User: Which surface does this minibinder cover on its target, a SUF system NifU family Fe-S cluster assembly protein from unclassified Elusimicrobiota?

Target: MEGDAELQDLYREVLLDYFRSTTRKGKLDPADVRAHGINPVCGDEIEITVQRDGGKVAKLRYAGHGCVISQASAAMMGEALEGKSEADVRALVKAFKTMMLENAPVSSLPPELEALSALEGVRKFPLRVKCATLAWNTIAQGLDAAAAVKGA

Starting binder: NEMEEEVSEIMLDAPFLAEPSPEGMRIFMRMQRLLRRFEESEEGRPELLAEMRREFAELKEVYENQ

The two are predicted to dock like this:
């Protein structure tokens, strides 16, 4: 009981810290990838811009407005994905979404996503899950769109 | 600063009190609009925070009466 309360307090502070962070807030111009996502239930809106270098997501920025959950999730995403290869980015997106949407254990998260364990309790709230996954769906859509243009 | 900290704490907790109640969600959506106004300008922040506190108190009452 008390240990659970202490863990919940820690998770709360992690979410607040990331919500307050401005490290990767903004828009890149020019951008190699530009994607826009909306959560119509809450009115959350996000734009993600990426600059690629050497097959990597070299810089990633997010902009928009939304609830604390969606903004904290976007901040954590930017920290985890910046500097990774596109293949690694896709694997990390899949790992996070599997934890959030398919109730995979938090222990299944790779080390790059350790901070995202703070979203464990969100899984019980379907509307909040949409907030938590918005940024991750948006980056996946952006990478898919960029791959389709390249293949054409 | 203290207002930004209080706003963020209120707005982290609010959606969990609002779901699954339609009335709670309406209150939460009003609070989301107040948050946006708070973030967009330094003007009127104390008044916006006072509105957020009142909305949050109403939200807690709705939650407790379910």
């Amino acid at each position: 009981m008390e240990g659970d309360a202490e863990l919940q307090d820690l998770y709360r502070e992690v979410l607040l810290d990331y919500f307050r962070s401005t490290t990767r807030k903004g828009k890149l111009d020019p951008a190699d990838v530009r994607a826009h996502g909306i959560n119509p239930v809450c009115g959350d809106e996000i734009e993600i811009t990426v600059q690629r270098d050497g097959g990597k997501v070299a810089k990633l920025r997010y902009a928009g407005h939304g609830c604390v959950i969606s903004q904290a999730s976007a901040a954590m995403m930017g920290e985890a994905l910046e500097g990774k290869s596109e293949a690694d980015v896709r694997a990390l997106v899949k790992a996070f979404k599997t934890m959030m949407l398919e109730n995979a254990p938090v222990s299944s998260l790779p080390p790059e996503l350790e901070a995202l364990s703070a979203l464990e309790g969100v899984r019980k709230f379907p509307l909040r899950v949409k907030c938590a996954t918005l940024a991750w769906n948006t980056i996946a859509q952006g990478l898919d769109a960029a791959a389709a243009v390249k293949g054409a | 600063n203290e207002m930004e900290e209080e706003v963020s704490e209120i707005m982290l907790d609010a959606p969990f009190l609002a779901e699954p109640s339609p009335e709670g969600m309406r209150i939460f959506m009003r609070m989301q609009r107040l948050l946006r106004r708070f973030e967009e300008s330094e003007e009127g922040r104390p008044e916006l925070l006072a509105e957020m506190r009142r909305e949050f108190a109403e939200l807690k009452e709705v939650y407790e009466n379910q």

Model: Two binder helices and their connecting loop cover the target's helical face from R12 to R20, the region around C42 and H65 to I69, and the stretch from V122 to R128. All structures and binding outcomes here come from evaluating computer-modelled interfaces, not from measurement.

User: What does the swap E39->Q do in the binder's second helix?

Model: Predicted affinity rises, making this variant the incumbent, the design to build on. Glutamate grazes target F19; glutamine also brushes target K25 and Q71. Such light contacts leave the gain unexplained.

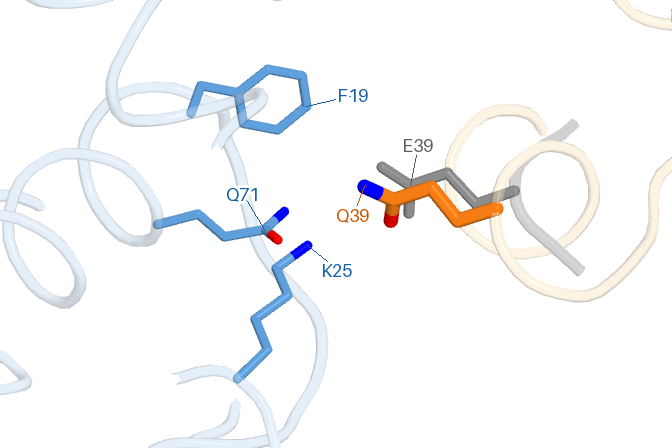
E39->Q near target F19, K25 and Q71, with the old side chain gray, the new orange and target residues blue. Only one of the repeated predictions is pictured each time, with dashes for its possible hydrogen bonds; the description keeps to bonds found in a majority of the models.

User: And Q39->D at the same position?

Model: Predicted affinity falls sharply, so glutamine stays. The variant cannot be placed reliably, but glutamine outperforms both acids, suggesting that negative charge is unwelcome here.

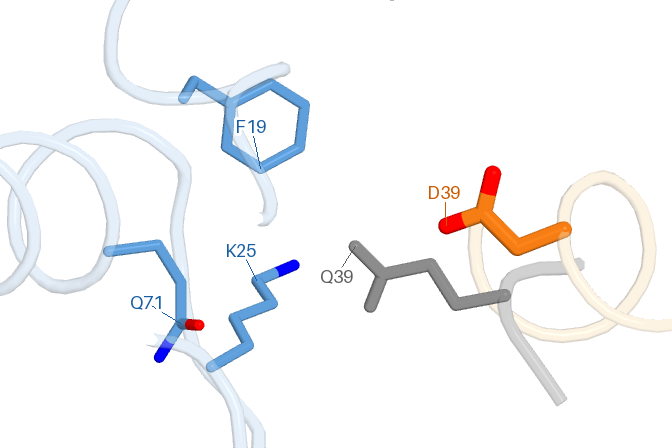
Q39->D beside target F19, K25 and Q71.

User: What about L12->F with E40->W?

Model: The pair lowers predicted affinity and is dropped. In the first helix, phenylalanine adds target L15 and I69 to leucine's contacts with R12, L16 and V68. In the second, tryptophan loses glutamate's packing against target H65. Either swap could be responsible.

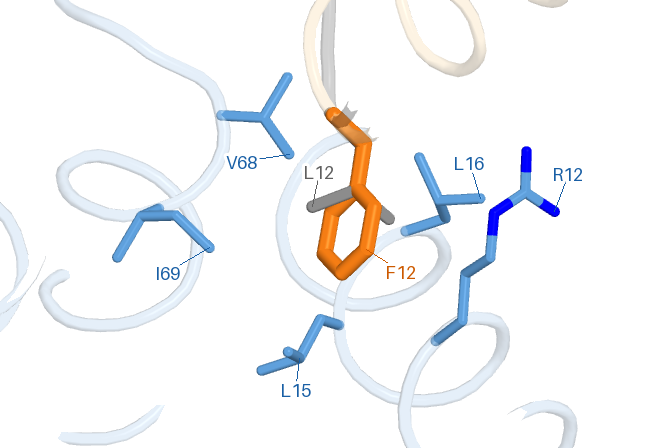
L12->F among target R12, L15, L16, V68 and I69.

User: How do F16->L and R36->I fare together?

Model: Predicted affinity falls steeply, and the incumbent stands. Binder F16 rests against target I69, F125 and R128, and binder R36 against target H65. Smaller replacements may leave gaps, though there is no dependable model to confirm that.

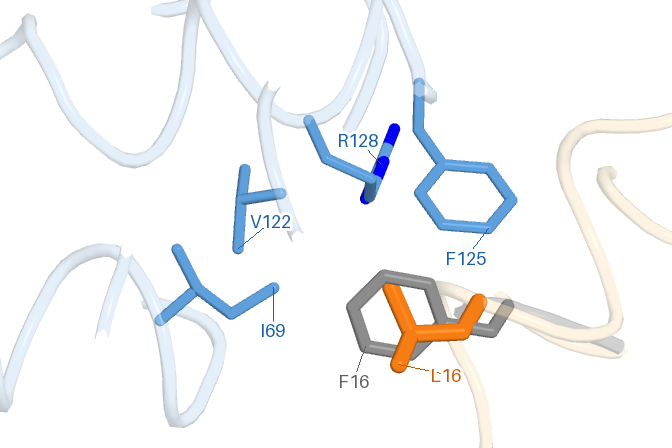
F16->L with target I69, V122, F125 and R128.

User: What happens with E9->I in the first helix?

Model: There is a large fall in predicted affinity, so glutamate remains. It lies against target L16, seemingly a suitable neighbor for isoleucine, but the variant's placement is uncertain and the loss unexplained.

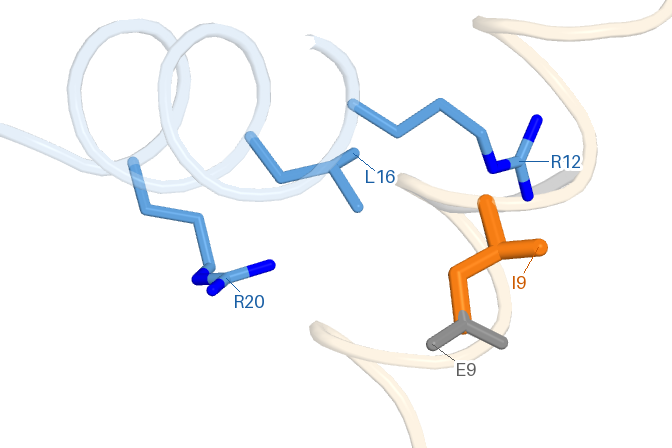
E9->I near target R12, L16 and R20.

User: And E19->Q in the loop?

Model: Predicted affinity falls, and the swap is discarded. Glutamine still touches target L127 but loses the hydrogen bond to its backbone and the salt bridge to target R128. Negative charge probably helps anchor the loop.

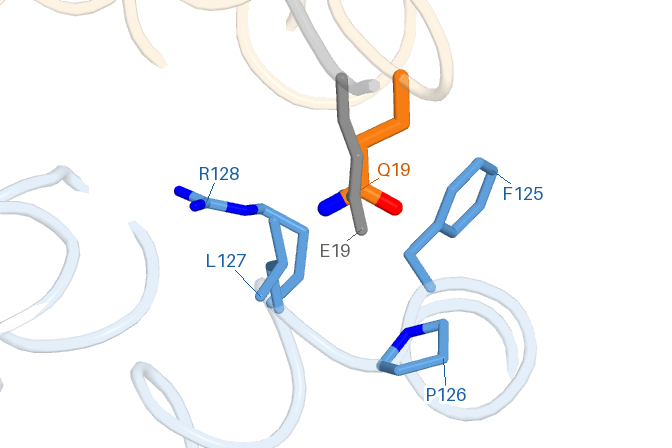
E19->Q alongside target F125, P126, L127 and R128.

User: What does F28->Y do in the second helix?

Model: Predicted affinity holds about level, so phenylalanine stays. Both rings only skim target C67 and R128, and tyrosine loses a faint touch on C42. Its hydroxyl apparently finds no useful partner.

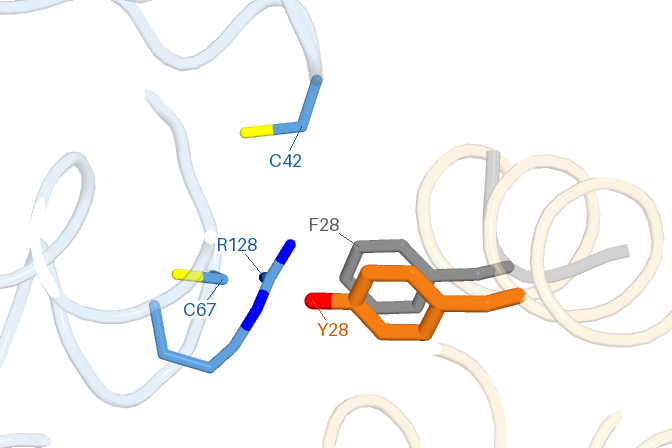
F28->Y near target C42, C67 and R128.

User: How about F16->I with Q32->L?

Model: Predicted affinity falls far below the incumbent's, and neither is kept. No trustworthy arrangement emerges. The swaps remove the ring beside target F125 and a second-helix amide that hydrogen-bonds to target D44; either loss might matter.

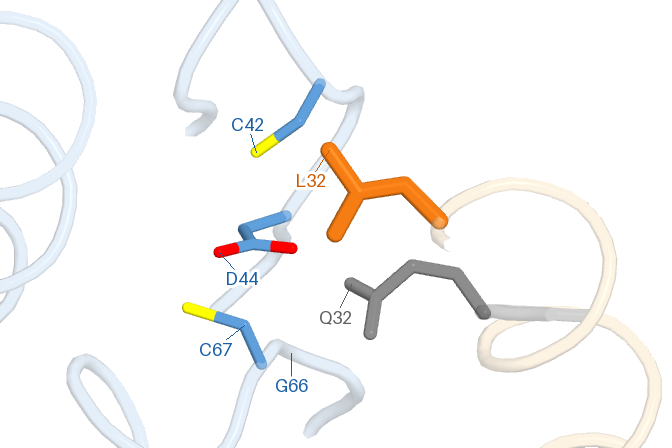
Q32->L with target C42, D44, G66 and C67.

User: And P15->S with Q32->K?

Model: Predicted affinity rises sharply, giving a new incumbent. Lysine turns the hydrogen bond with target D44 into a salt bridge while staying against C67. In the first helix, proline's packing on target R128 gives way to a backbone hydrogen bond. Both changes plausibly help, but neither is tested alone.

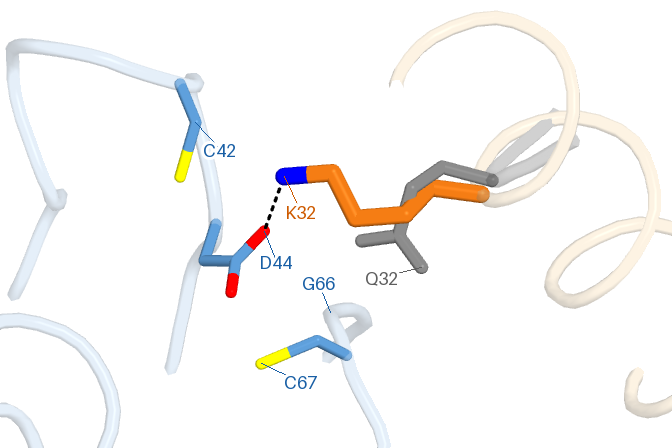
Q32->K with target C42, D44, G66 and C67.

User: What follows from S8->G and M25->E?

Model: Together they raise predicted affinity, and both carry forward. In the second helix, glutamate keeps methionine's contact with target L127 and adds a salt bridge to R128. That may outweigh losses in the first helix, where glycine gives up serine's packing on target F19 and hydrogen bond to R20.

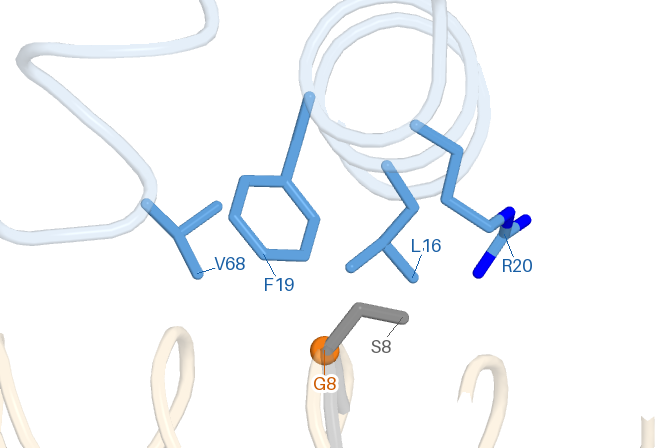
S8->G near target L16, F19, R20 and V68.

User: What about G8->E with M11->I, both in the first helix?

Model: Predicted affinity falls, leaving the incumbent in place. Where the old residues make only glancing contact, glutamate pairs with target R20 and isoleucine settles against target C67 and V68. However, binder L35 and Q39 lose their packing on target F19, and Q39 its hydrogen bond to target Q71, perhaps costing more than is gained.

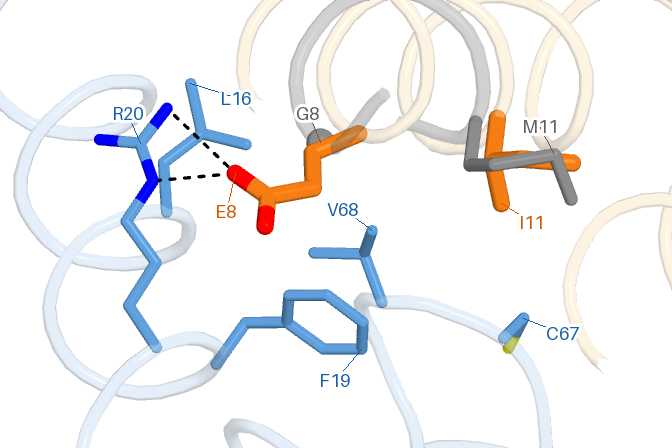
G8->E and M11->I with target L16, F19, R20, C67 and V68.

User: How do E9->Q and M29->L compare?

Model: Predicted affinity is essentially unchanged, and neither is adopted. Glutamine, like glutamate, just brushes target R12 and L16. In the second helix, leucine makes lighter contact with target C42 than methionine does.

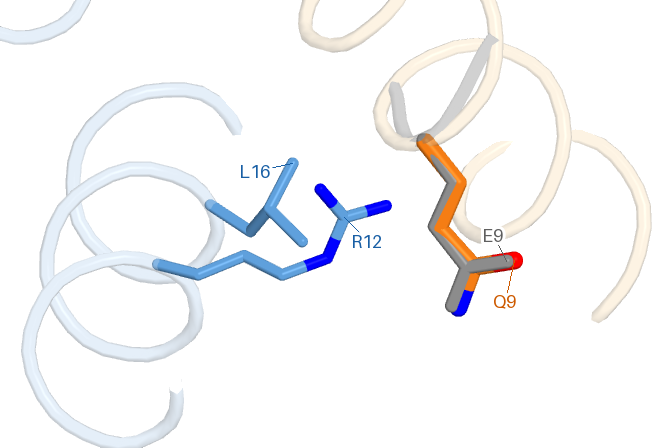
E9->Q beside target R12 and L16.

User: And E19->D with K32->M?

Model: This variant falls in predicted affinity and is set aside. Aspartate loses target P126 but hydrogen-bonds to the target backbone at R128 as well as L127. Methionine lies against target G66 and C67 yet cannot form lysine's salt bridge to D44, a plausible but unisolated cause.

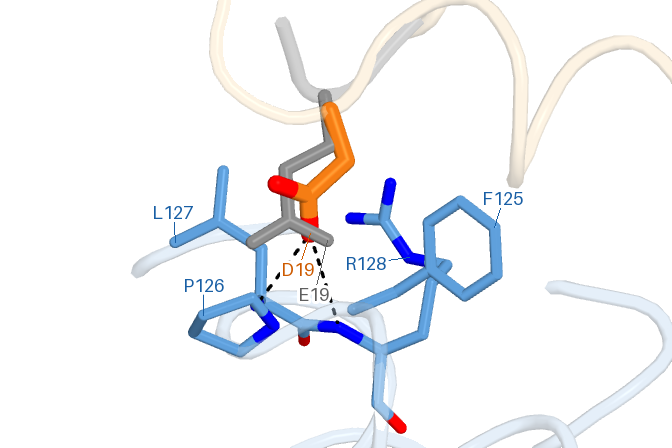
E19->D alongside target F125, P126, L127 and R128.

User: What do E9->Y and L12->Y do?

Model: Predicted affinity hardly moves, so the incumbent remains. Binder Y9 turns light contact into packing on target R12, E13 and L16, with a hydrogen bond to E13. Binder Y12 loses leucine's contacts with target L16, V68 and I69, and binder D13 its salt bridge to target R12. Gains and losses may cancel.

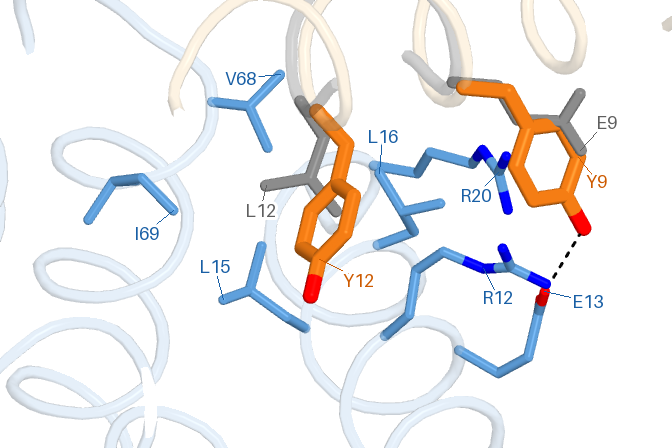
L12->Y and E9->Y among target R12, E13, L15, L16, V68 and I69.

User: What about M11->R?

Model: Predicted affinity falls heavily, so methionine stays. It only grazes target V68, and arginine may force charge and bulk against that nonpolar spot. Without a reliable complex, this is tentative.

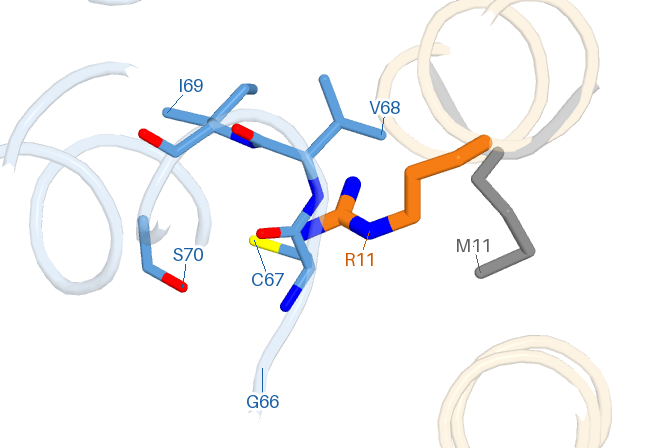
M11->R laid onto the incumbent's pose, near target G66, C67, V68, I69 and S70.

User: And E25->W?

Model: Predicted affinity falls, and glutamate is retained. Tryptophan keeps target L127 and reaches V41 and C42, but forfeits the salt bridge to target R128. Although binder E19 picks up that partner, charge seems more useful than bulk at position 25.

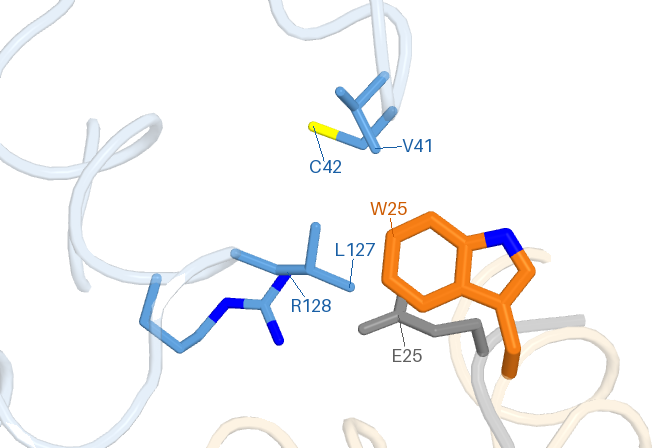
E25->W with target V41, C42, L127 and R128.

User: Which design comes out best overall?

Model: The incumbent carrying S8->G, P15->S, M25->E, Q32->K and E39->Q. Its predicted affinity is far above the starting design's, and its interface is modelled with confidence.

Final binder: NEMEEEVGEIMLDASFLAEPSPEGERIFMRMKRLLRRFQESEEGRPELLAEMRREFAELKEVYENQ

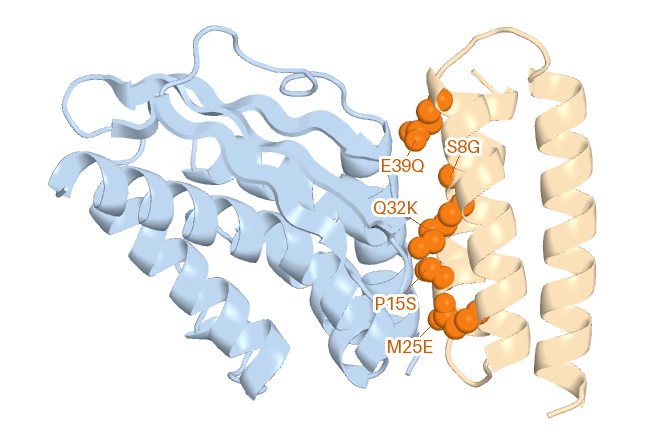
The final complex, with the target pale blue, the binder pale orange and side chains that differ from the start as orange spheres.

User: What does this target want from a binder?

Model: The predictions favor nonpolar packing bordered by matched charges. Binder L12 fits against target L15, L16, V68 and I69, and aromatic binder F16 against target I69, V122 and F125. Binder F28, M29 and L35 cover target C67, C42 and F19, respectively.

Around these, they favor glutamates at binder positions 19 and 25 for the target's L127 backbone and R128, lysine at 32 for target D44, and neutral glutamine at 39 for target F19 and Q71. Binder D13, S15 and R36 add polar links to target R12, R128 and H65. Support for binder G8, S15 and K32 comes only from paired swaps.

The predictions argue against acids at binder position 39, isoleucine at 9, arginine at 11 and removing the charge at 19 or 25. Aliphatic replacements at 16 or 32 also look unfavorable, though they appear only in combinations. Extra packing tends to bring no predicted benefit when it costs existing contacts.